# Mutating a minibinder against an IrrE N-terminal-like domain

The target was an IrrE N-terminal-like domain-containing protein from Bacteroidales, possibly just one domain of it: MKIKWFESFPENPTNPARTDMQNGVIEINRQAYNLLPSHTKQFVIHHEMGHFVLKTLDECKADDYALSQMALKTKYSLRNHIDSVYLLARDDVKRKYHALMSVLTVMANLGDKEAIKLLQNR

The starting design was an 88-residue minibinder: MSKEEEIRNDMVLFVAFLLAKKDPSISLEERYEDVLDFFKKKKGGKSIDDMTFDEVIDLAVEYYKEKGLKPISKEEMKKIWEKLFGND

In silico complex, binder last:
């Protein structure tokens, strides 16, 4: 997997990154990417890696890949994940819901009592 | 968009998420729109942007009752919200 920097994406100037799955390249939009918080920059890289590693176009699966690579393994917190998805996917109700489910599932797996109660059929 | 407006919108999404988990008969997107419609009707057509945090929580409890579901307590909703969106 290679990382290739572009000054901008003329057709998608606000998109910070994209994956060329055929060539195994993560393409970075410098202008958009450099505006992101540090934790969201980390998210973007792992999210694009998720598309390649999982061979998927599914945004939610790529989000889960990013969470799995960083949460509990780095200083990327569960709140950082919510913040990152909500920043990048403001109008994508499905991705925002999925991120909540994923984070709550991690919390429940770690023994958080409120998350366990919430995820039980209530 | 202000920080308060984002919190209110995310609270609507949170409520829709809780119901979608309990009742998967409609999509998450349809659930979100249903929750938004419910909130607008209760506010007399006013924008959720004008709602306080406590008003959103109260409407969430009412929405659960309207759907025939037993809600989690307001205190538990607030605790989960603080864990996910709090400023600590």
């Amino acid at each position: 997997m290679k990382i290739k920097w572009f000054e901008s994406f003329p057709e998608n100037p606000t998109n910070p990154a994209r994956t060329d799955m055929q060539n195994g390249v993560i393409e970075i939009n410098r202008q958009a990417y450099n505006l992101l918080p540090s934790h969201t920059k980390q998210f973007v890289i792992h999210h694009e890696m998720g598309h390649f590693v999982l061979k998927t176009l599914d945004e939610c699966k790529a989000d889960d890949y990013a969470l799995s690579q960083m949460a509990l393994k780095t200083k990327y917190s569960l709140r950082n994940h919510i913040d990152s998805v909500y920043l990048l996917a403001r109008d994508d109700v499905k991705r925002k819901y999925h991120a909540l489910m994923s984070v709550l599932t991690v919390m429940a797996n770690l023994g958080d009592k409120e998350a366990i109660k919430l995820l039980q059929n209530r | 968009m202000s920080k308060e407006e984002e919190i209110r919108n995310d609270m609507v999404l949170f409520v829709a998420f809780l119901l979608a988990k309990k009742d998967p008969s409609i999509s998450l997107e349809e659930r979100y729109e249903d929750v938004l419609d419910f909130f607008k009707k209760k506010k007399g057509g006013k924008s959720i942007d004008d709602m306080t945090f406590d008003e959103v929580i109260d409407l969430a409890v009412e929405y659960y009752k309207e759907k025939g579901l037993k809600p989690i307590s307001k205190e538990e909703m607030k605790k989960i919200w603080e864990k996910l969106f709090g400023n600590d």

All structures and effects on binding described here were computed, not measured.

The site was a mostly helical, hydrophobic surface bordered by charged residues. From binder helix 1, Leu13 and Phe17 covered a target patch including Val93, Tyr97, Leu100 and Met101. From helix 4, Leu84 and Phe85 met target Ile82, Tyr86, Leu100, Val103 and Leu104. Beside them, binder Lys83 formed salt bridges with target Asp112 and Glu114.

Each candidate was made from, and compared with, the working design, meaning the best so far.

## D10L and E29N

Carrying D10L and E29N, the binder was predicted to be weaker than the starting design. Binder Asp10 had touched target Tyr86 and paired with Lys96, whereas binder Glu29 only grazed target Lys94. The candidate could not be placed reliably, but leucine cannot form a salt bridge, which may explain the loss.

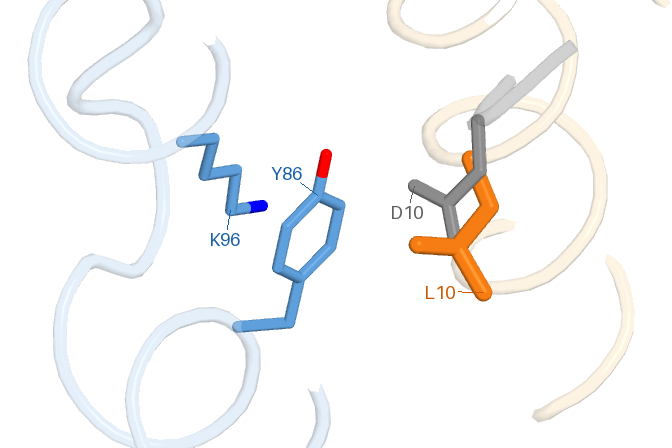
D10L beside target Tyr86 and Lys96, with the old side chain gray, the new one orange and target residues blue. Here and below, any dashes link polar atoms that lie close in one sampled model; the discussion ignores those that don't recur across predictions.

## L13T, K83F and F85Y

After L13T, K83F and F85Y, the binder showed a loss in predicted affinity, and its position became uncertain. Threonine offered less hydrophobic surface to target Val93 and Tyr97, phenylalanine removed the charge facing Asp112 and Glu114, and tyrosine added a hydroxyl to a ring that had met Ile82 and Leu100. Any of these could have been responsible.

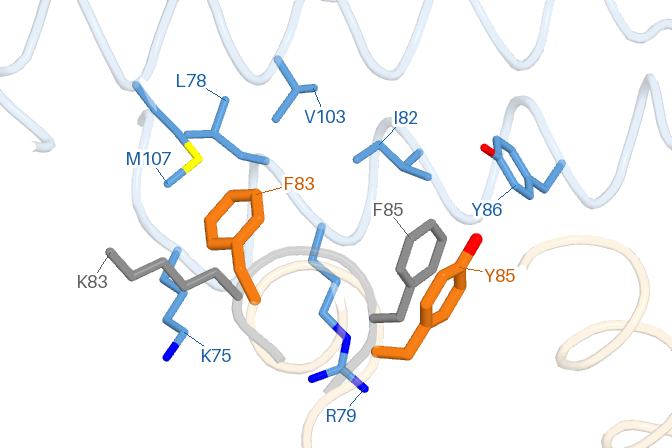
K83F and F85Y among target residues including Arg79, Ile82, Tyr86 and Met107.

## D10N and L84A

In the modelling, D10N with L84A appeared to compromise binding. No dependable complex emerged. Asparagine lacked the charge that had paired with target Lys96, and alanine was probably too short to reach target Val103 and Leu104 as leucine had.

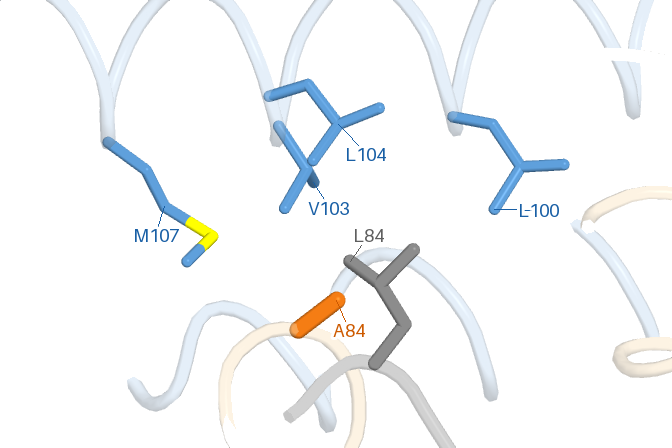
L84A with target Leu100, Val103, Leu104 and Met107.

## V12S and L84F

V12S and L84F were expected to leave the binder less able to bind. Binder Val12, in helix 1, had only brushed target Tyr97. A rigid ring at binder position 84 may have fitted poorly against target Val103 and Leu104, though the model was too uncertain to show this.

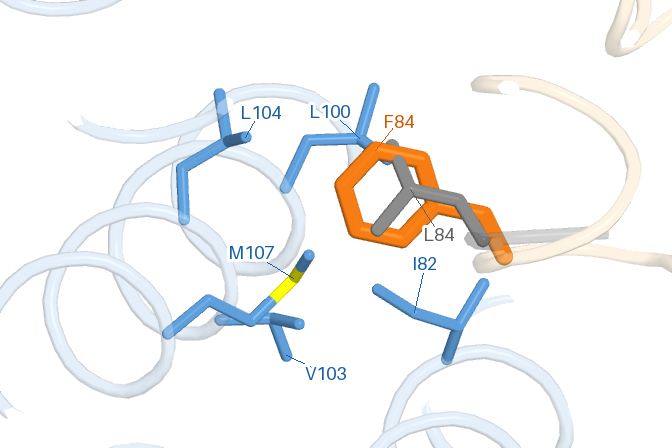
L84F with target Ile82, Leu100, Val103, Leu104 and Met107.

## K21R and E29L

For the K21R and E29L candidate, predicted binding deteriorated. Binder Lys21, in helix 1, had rested against target Met101. Arginine kept the charge on a broader tip, while E29L removed a peripheral charge from helix 2. Without a trustworthy complex, the cause stayed unclear.

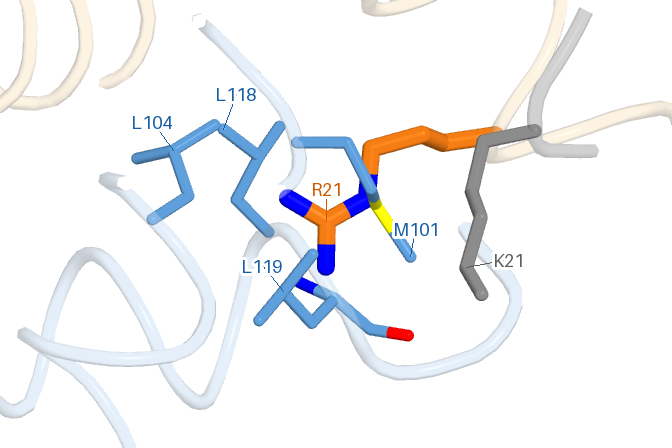
K21R laid onto the earlier design's pose, near target Met101, Leu104, Leu118 and Leu119.

## L28E and E82Y

Carrying L28E and E82Y, the binder was predicted to bind about as well as before. Position 28, in helix 2, still touched target Tyr97, while position 82, in helix 4, lost its backbone hydrogen bond to target Arg79. A new hydrogen bond from binder Lys21 to the backbone of target Arg122 may have compensated. The starting design remained the working design.

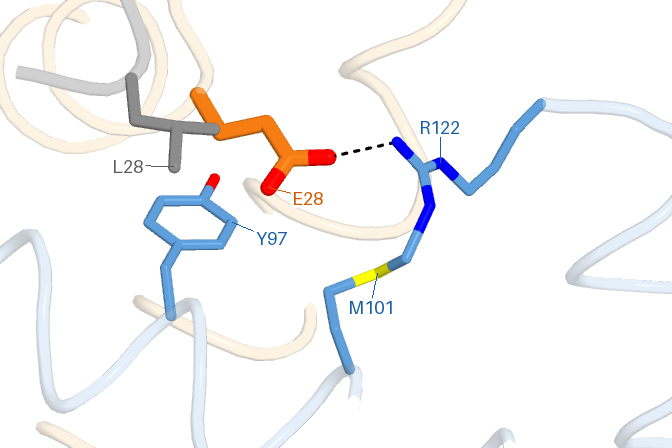
L28E with target Tyr97, Met101 and Arg122.

## L13F and K21L

After L13F and K21L, the binder showed a large gain in predicted affinity. Phe13 lost leucine's backbone hydrogen bond to target Tyr97, but stayed against Val93, Lys96 and Tyr97 and also reached Leu100. Binder Leu21 kept target Met101 and added Leu118 and Arg122. Elsewhere, binder Asp10 gained a salt bridge with target Arg90.

Fuller coverage of the hydrophobic surface plausibly explained the gain, although neither mutation was tested alone. Both entered the working design.

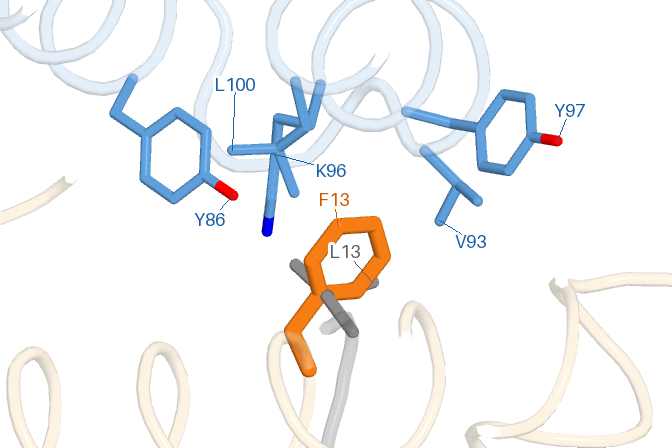
L13F with target Tyr86, Val93, Lys96, Tyr97 and Leu100.

## E6I, L18F and N87K

In the predictions, E6I, L18F and N87K appeared to compromise binding severely. In helix 1, Ile6 lost glutamate's salt bridge with target Arg90, and position 18 moved from target Leu118 to Tyr97 as the whole binder shifted. Binder Phe13 also left target Val93 and Lys96, so the damage may have spread beyond the mutated sites. Loop position 87 remained marginal to target Arg79.

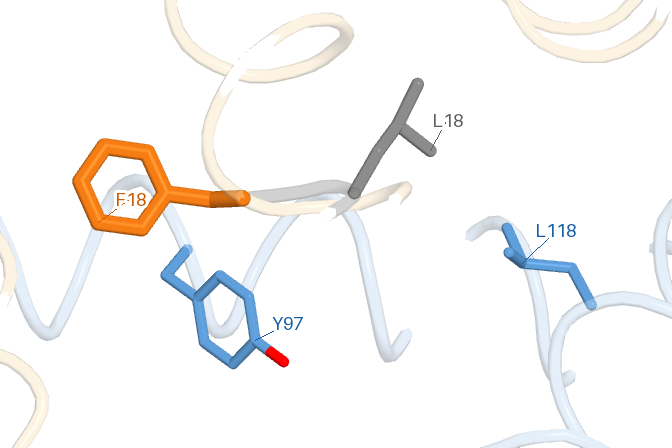
L18F with target Tyr97 and Leu118.

## L28R and F85M

L28R and F85M were expected to leave the binder far less able to bind. Arg28 kept target Tyr97 but lost Val93, and binder Met85 kept target Ile82 and Tyr86 but lost Leu100. These flexible side chains probably covered the surface less completely than branched leucine and a flat ring had.

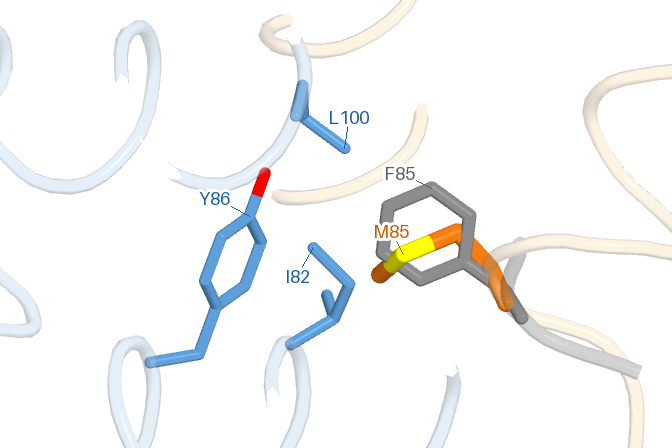
F85M with target Ile82, Tyr86 and Leu100.

## K83R and L84V

With K83R and L84V, computed binding deteriorated sharply, and no reliable arrangement was found. Both look conservative, but arginine presents its charge with a different geometry, and valine is shorter and less favorable in helices than leucine. They may have disturbed the pairing with target Asp112 and Glu114 or the fit against Ile82 and Leu104.

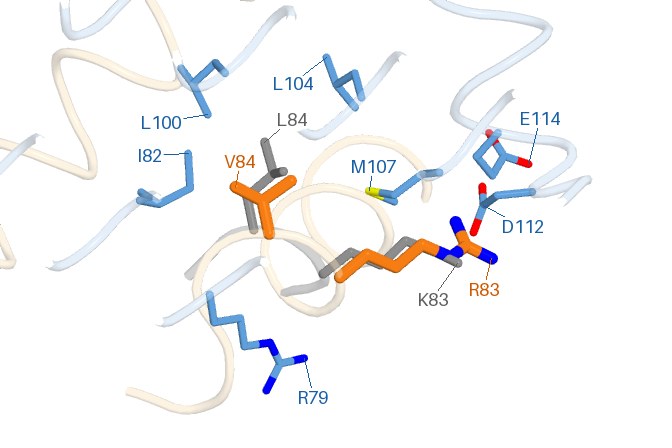
K83R and L84V among target residues including Ile82, Leu104, Asp112 and Glu114.

## L18F, K22E and L84I

Carrying L18F, K22E and L84I, the binder was modelled as much weaker. Phe18 retained target Leu118, and position 22 lost only a glancing contact with target Asn121. Binder Ile84 exchanged target Leu104 for Leu100, while the backbone hydrogen bonds to target Arg79 from binder positions 82 and 83 gave way to one from 85. Helix 4 may therefore have been seated less well.

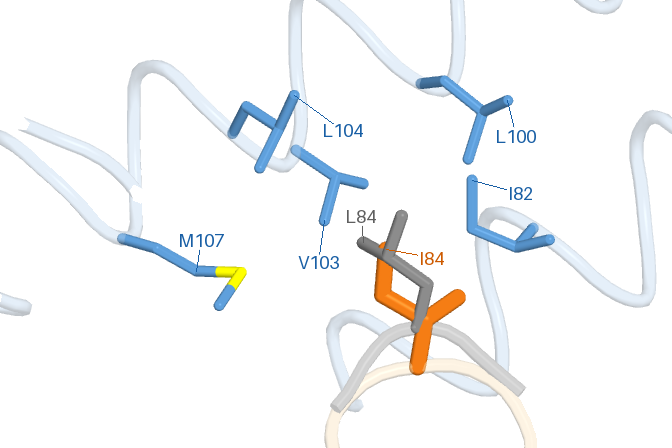
L84I with target Ile82, Leu100, Val103, Leu104 and Met107.

## E29K, L84Y and D88E

After E29K, L84Y and D88E, predicted affinity fell steeply, and the binder's placement was doubtful. The mutations reversed a charge beside target Val93, put a bulky, hydroxyl-bearing ring where leucine had met Ile82 and Leu104, and lengthened the terminal acid paired with Arg79. Their effects could not be separated.

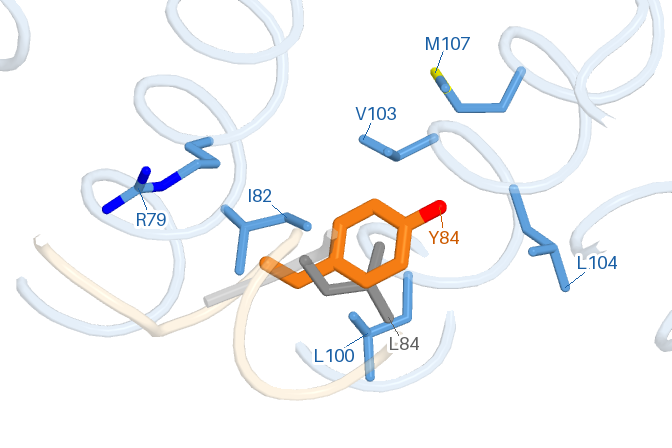
L84Y among target residues including Arg79, Ile82, Leu100 and Leu104.

## E4K, A20Q and E76R

In the modelling, E4K, A20Q and E76R appeared to boost binding. In helix 4, Glu76 had paired with target Lys117. Arg76 instead paired with target Glu114 and hydrogen-bonded to the backbone of Arg122, despite lying near the like charge of Lys117. In helix 1, Gln20 reached target Tyr97, which alanine had not, while position 4 made no lasting contact either way.

These additions apparently outweighed the losses, including a salt bridge from binder Lys79 to target Glu114. All three mutations were carried forward.

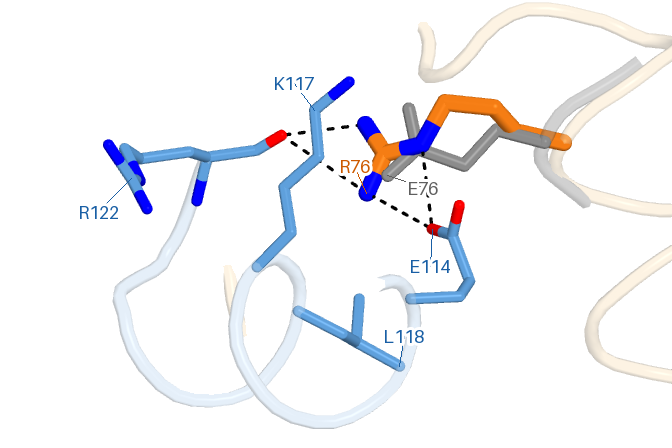
E76R with target Glu114, Lys117, Leu118 and Arg122.

## E6Q, K83Q and L84Y

E6Q, K83Q and L84Y were expected to leave the binder much less able to bind. The neutral glutamines lost the salt bridges to target Arg90 and Asp112, and binder Asp88 lost its bridge to target Arg79. Tyr84 touched more of the target, adding Leu100 and Val103, so wider contact did not guarantee a better prediction.

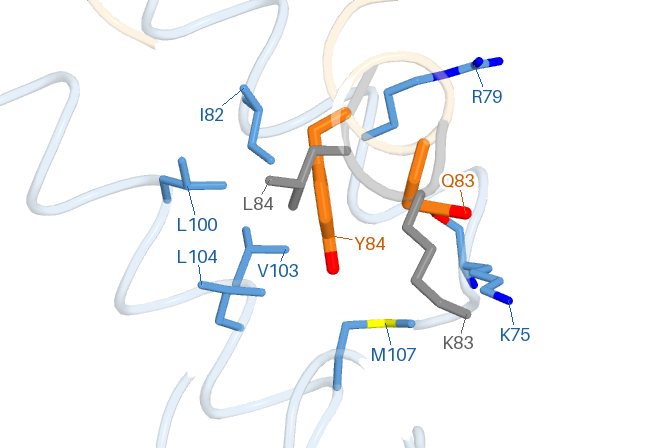
L84Y and K83Q among target residues including Lys75, Arg79, Ile82 and Leu104.

## L84N and F85H

For the L84N and F85H candidate, predicted binding deteriorated greatly. Asn84 only skimmed the surface where leucine had sat against target Ile82 and Leu104. Binder His85 kept target Ile82 but lost Tyr86 and Leu100. Polar groups are costly to remove from water, and this largely nonpolar patch probably offered little in return.

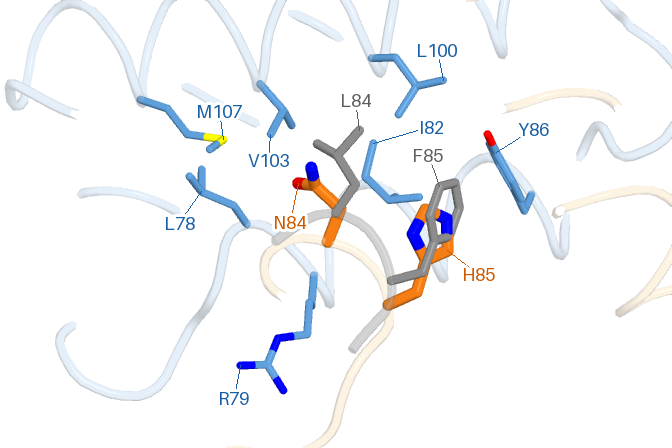
L84N and F85H among target residues including Ile82, Tyr86, Leu100 and Val103.

## L19V and V56I

Carrying L19V and V56I, the binder was predicted to be stronger. Neither position, in helices 1 and 3 respectively, touched the target consistently before or after, and binder Phe13 actually lost target Tyr86 and Leu100. The contacts did not explain the gain, though altered packing within the binder was a possibility. Both mutations joined the working design.

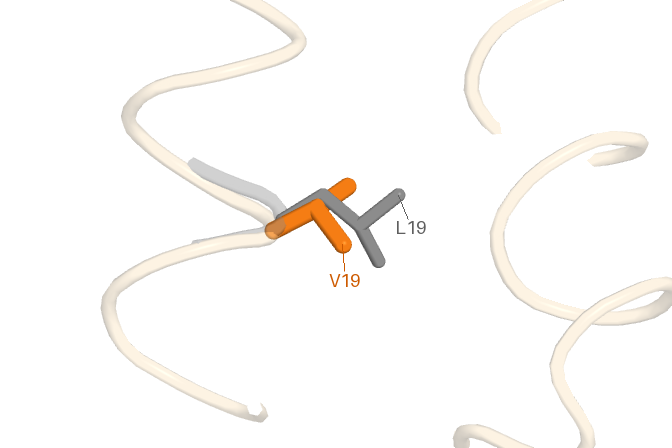
L19V, with no target residue close enough to be drawn.

## F17I, E29A and E82T

After F17I, E29A and E82T, the binder showed a large loss in computed affinity. Phe17 had spanned target Tyr97, Leu100, Met101 and Leu104, but isoleucine no longer reached Met101 or Leu104. Binder Phe13 and Gln20 also lost target Tyr97, suggesting that the ring had helped seat helix 1. Binder Ala29 scarcely met target Val93, while Thr82 preserved the backbone hydrogen bond to target Arg79.

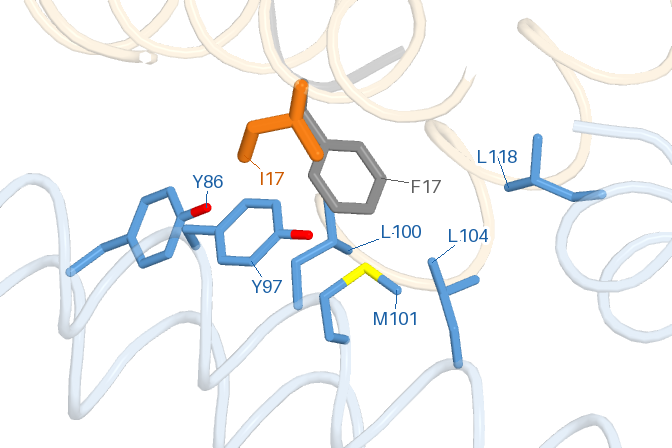
F17I among target residues including Tyr97, Leu100, Met101 and Leu104.

## F13I and K83L

In the predictions, F13I with K83L appeared to compromise binding. Ile13 kept target Val93 and Lys96 but lost Tyr97. Binder Leu83 retained target Met107 and the backbone hydrogen bond to Arg79, but could not form a salt bridge with Asp112. Either the missing ring or the missing charge could have mattered, and neither mutation was kept.

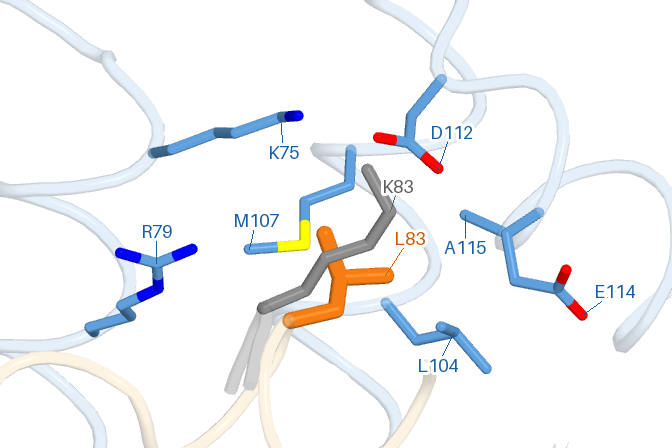
K83L among target residues including Lys75, Arg79, Met107 and Asp112.

## The final design

The best design combined E4K, L13F, L19V, A20Q, K21L, V56I and E76R, and was predicted to bind far better than the start.

Its sequence was: MSKKEEIRNDMVFFVAFLVQLKDPSISLEERYEDVLDFFKKKKGGKSIDDMTFDEIIDLAVEYYKEKGLKPISKERMKKIWEKLFGND

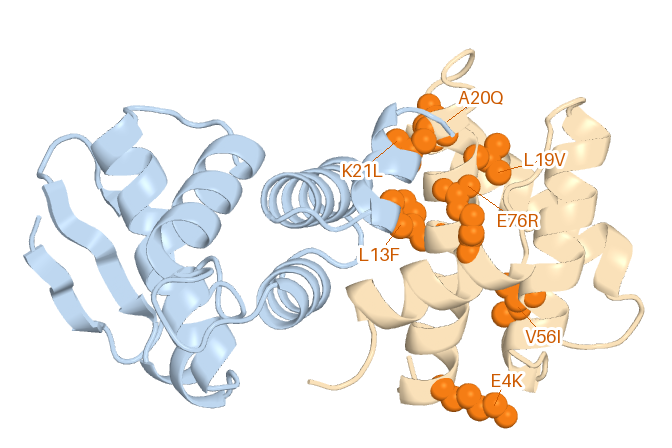
The final complex, with the target pale blue, the binder pale orange and side chains that differ from the start as orange spheres.

## What this target wants from a binder

Because mutations always came in groups, preferences at single positions are inferences.

The predictions favored a hydrophobic center built from two binder helices. Helix 1 did best with phenylalanines at 13 and 17, over the target surface from Val93 to Leu104, and leucines at 18 and 21, against target Leu118. Helix 4 did best with leucine at 84 and phenylalanine at 85, covering target Ile82, Tyr86, Leu100 and Leu104.

Around that center, they favored complementary charges: acids at binder positions 6 and 10 for target Arg90, lysine at 83 for target Asp112, arginine at 76 for target Glu114, and an acid at 88 for target Arg79, which also hydrogen-bonded to the binder's C-terminal backbone.

The predictions disfavored candidates that neutralized binder positions 6, 10 or 83, shrank the side chains at 13 or 17, or put a ring at 18. They also argued against replacing Lys83, Leu84 or Phe85: every candidate that did so fared worse, even when the substitution looked conservative.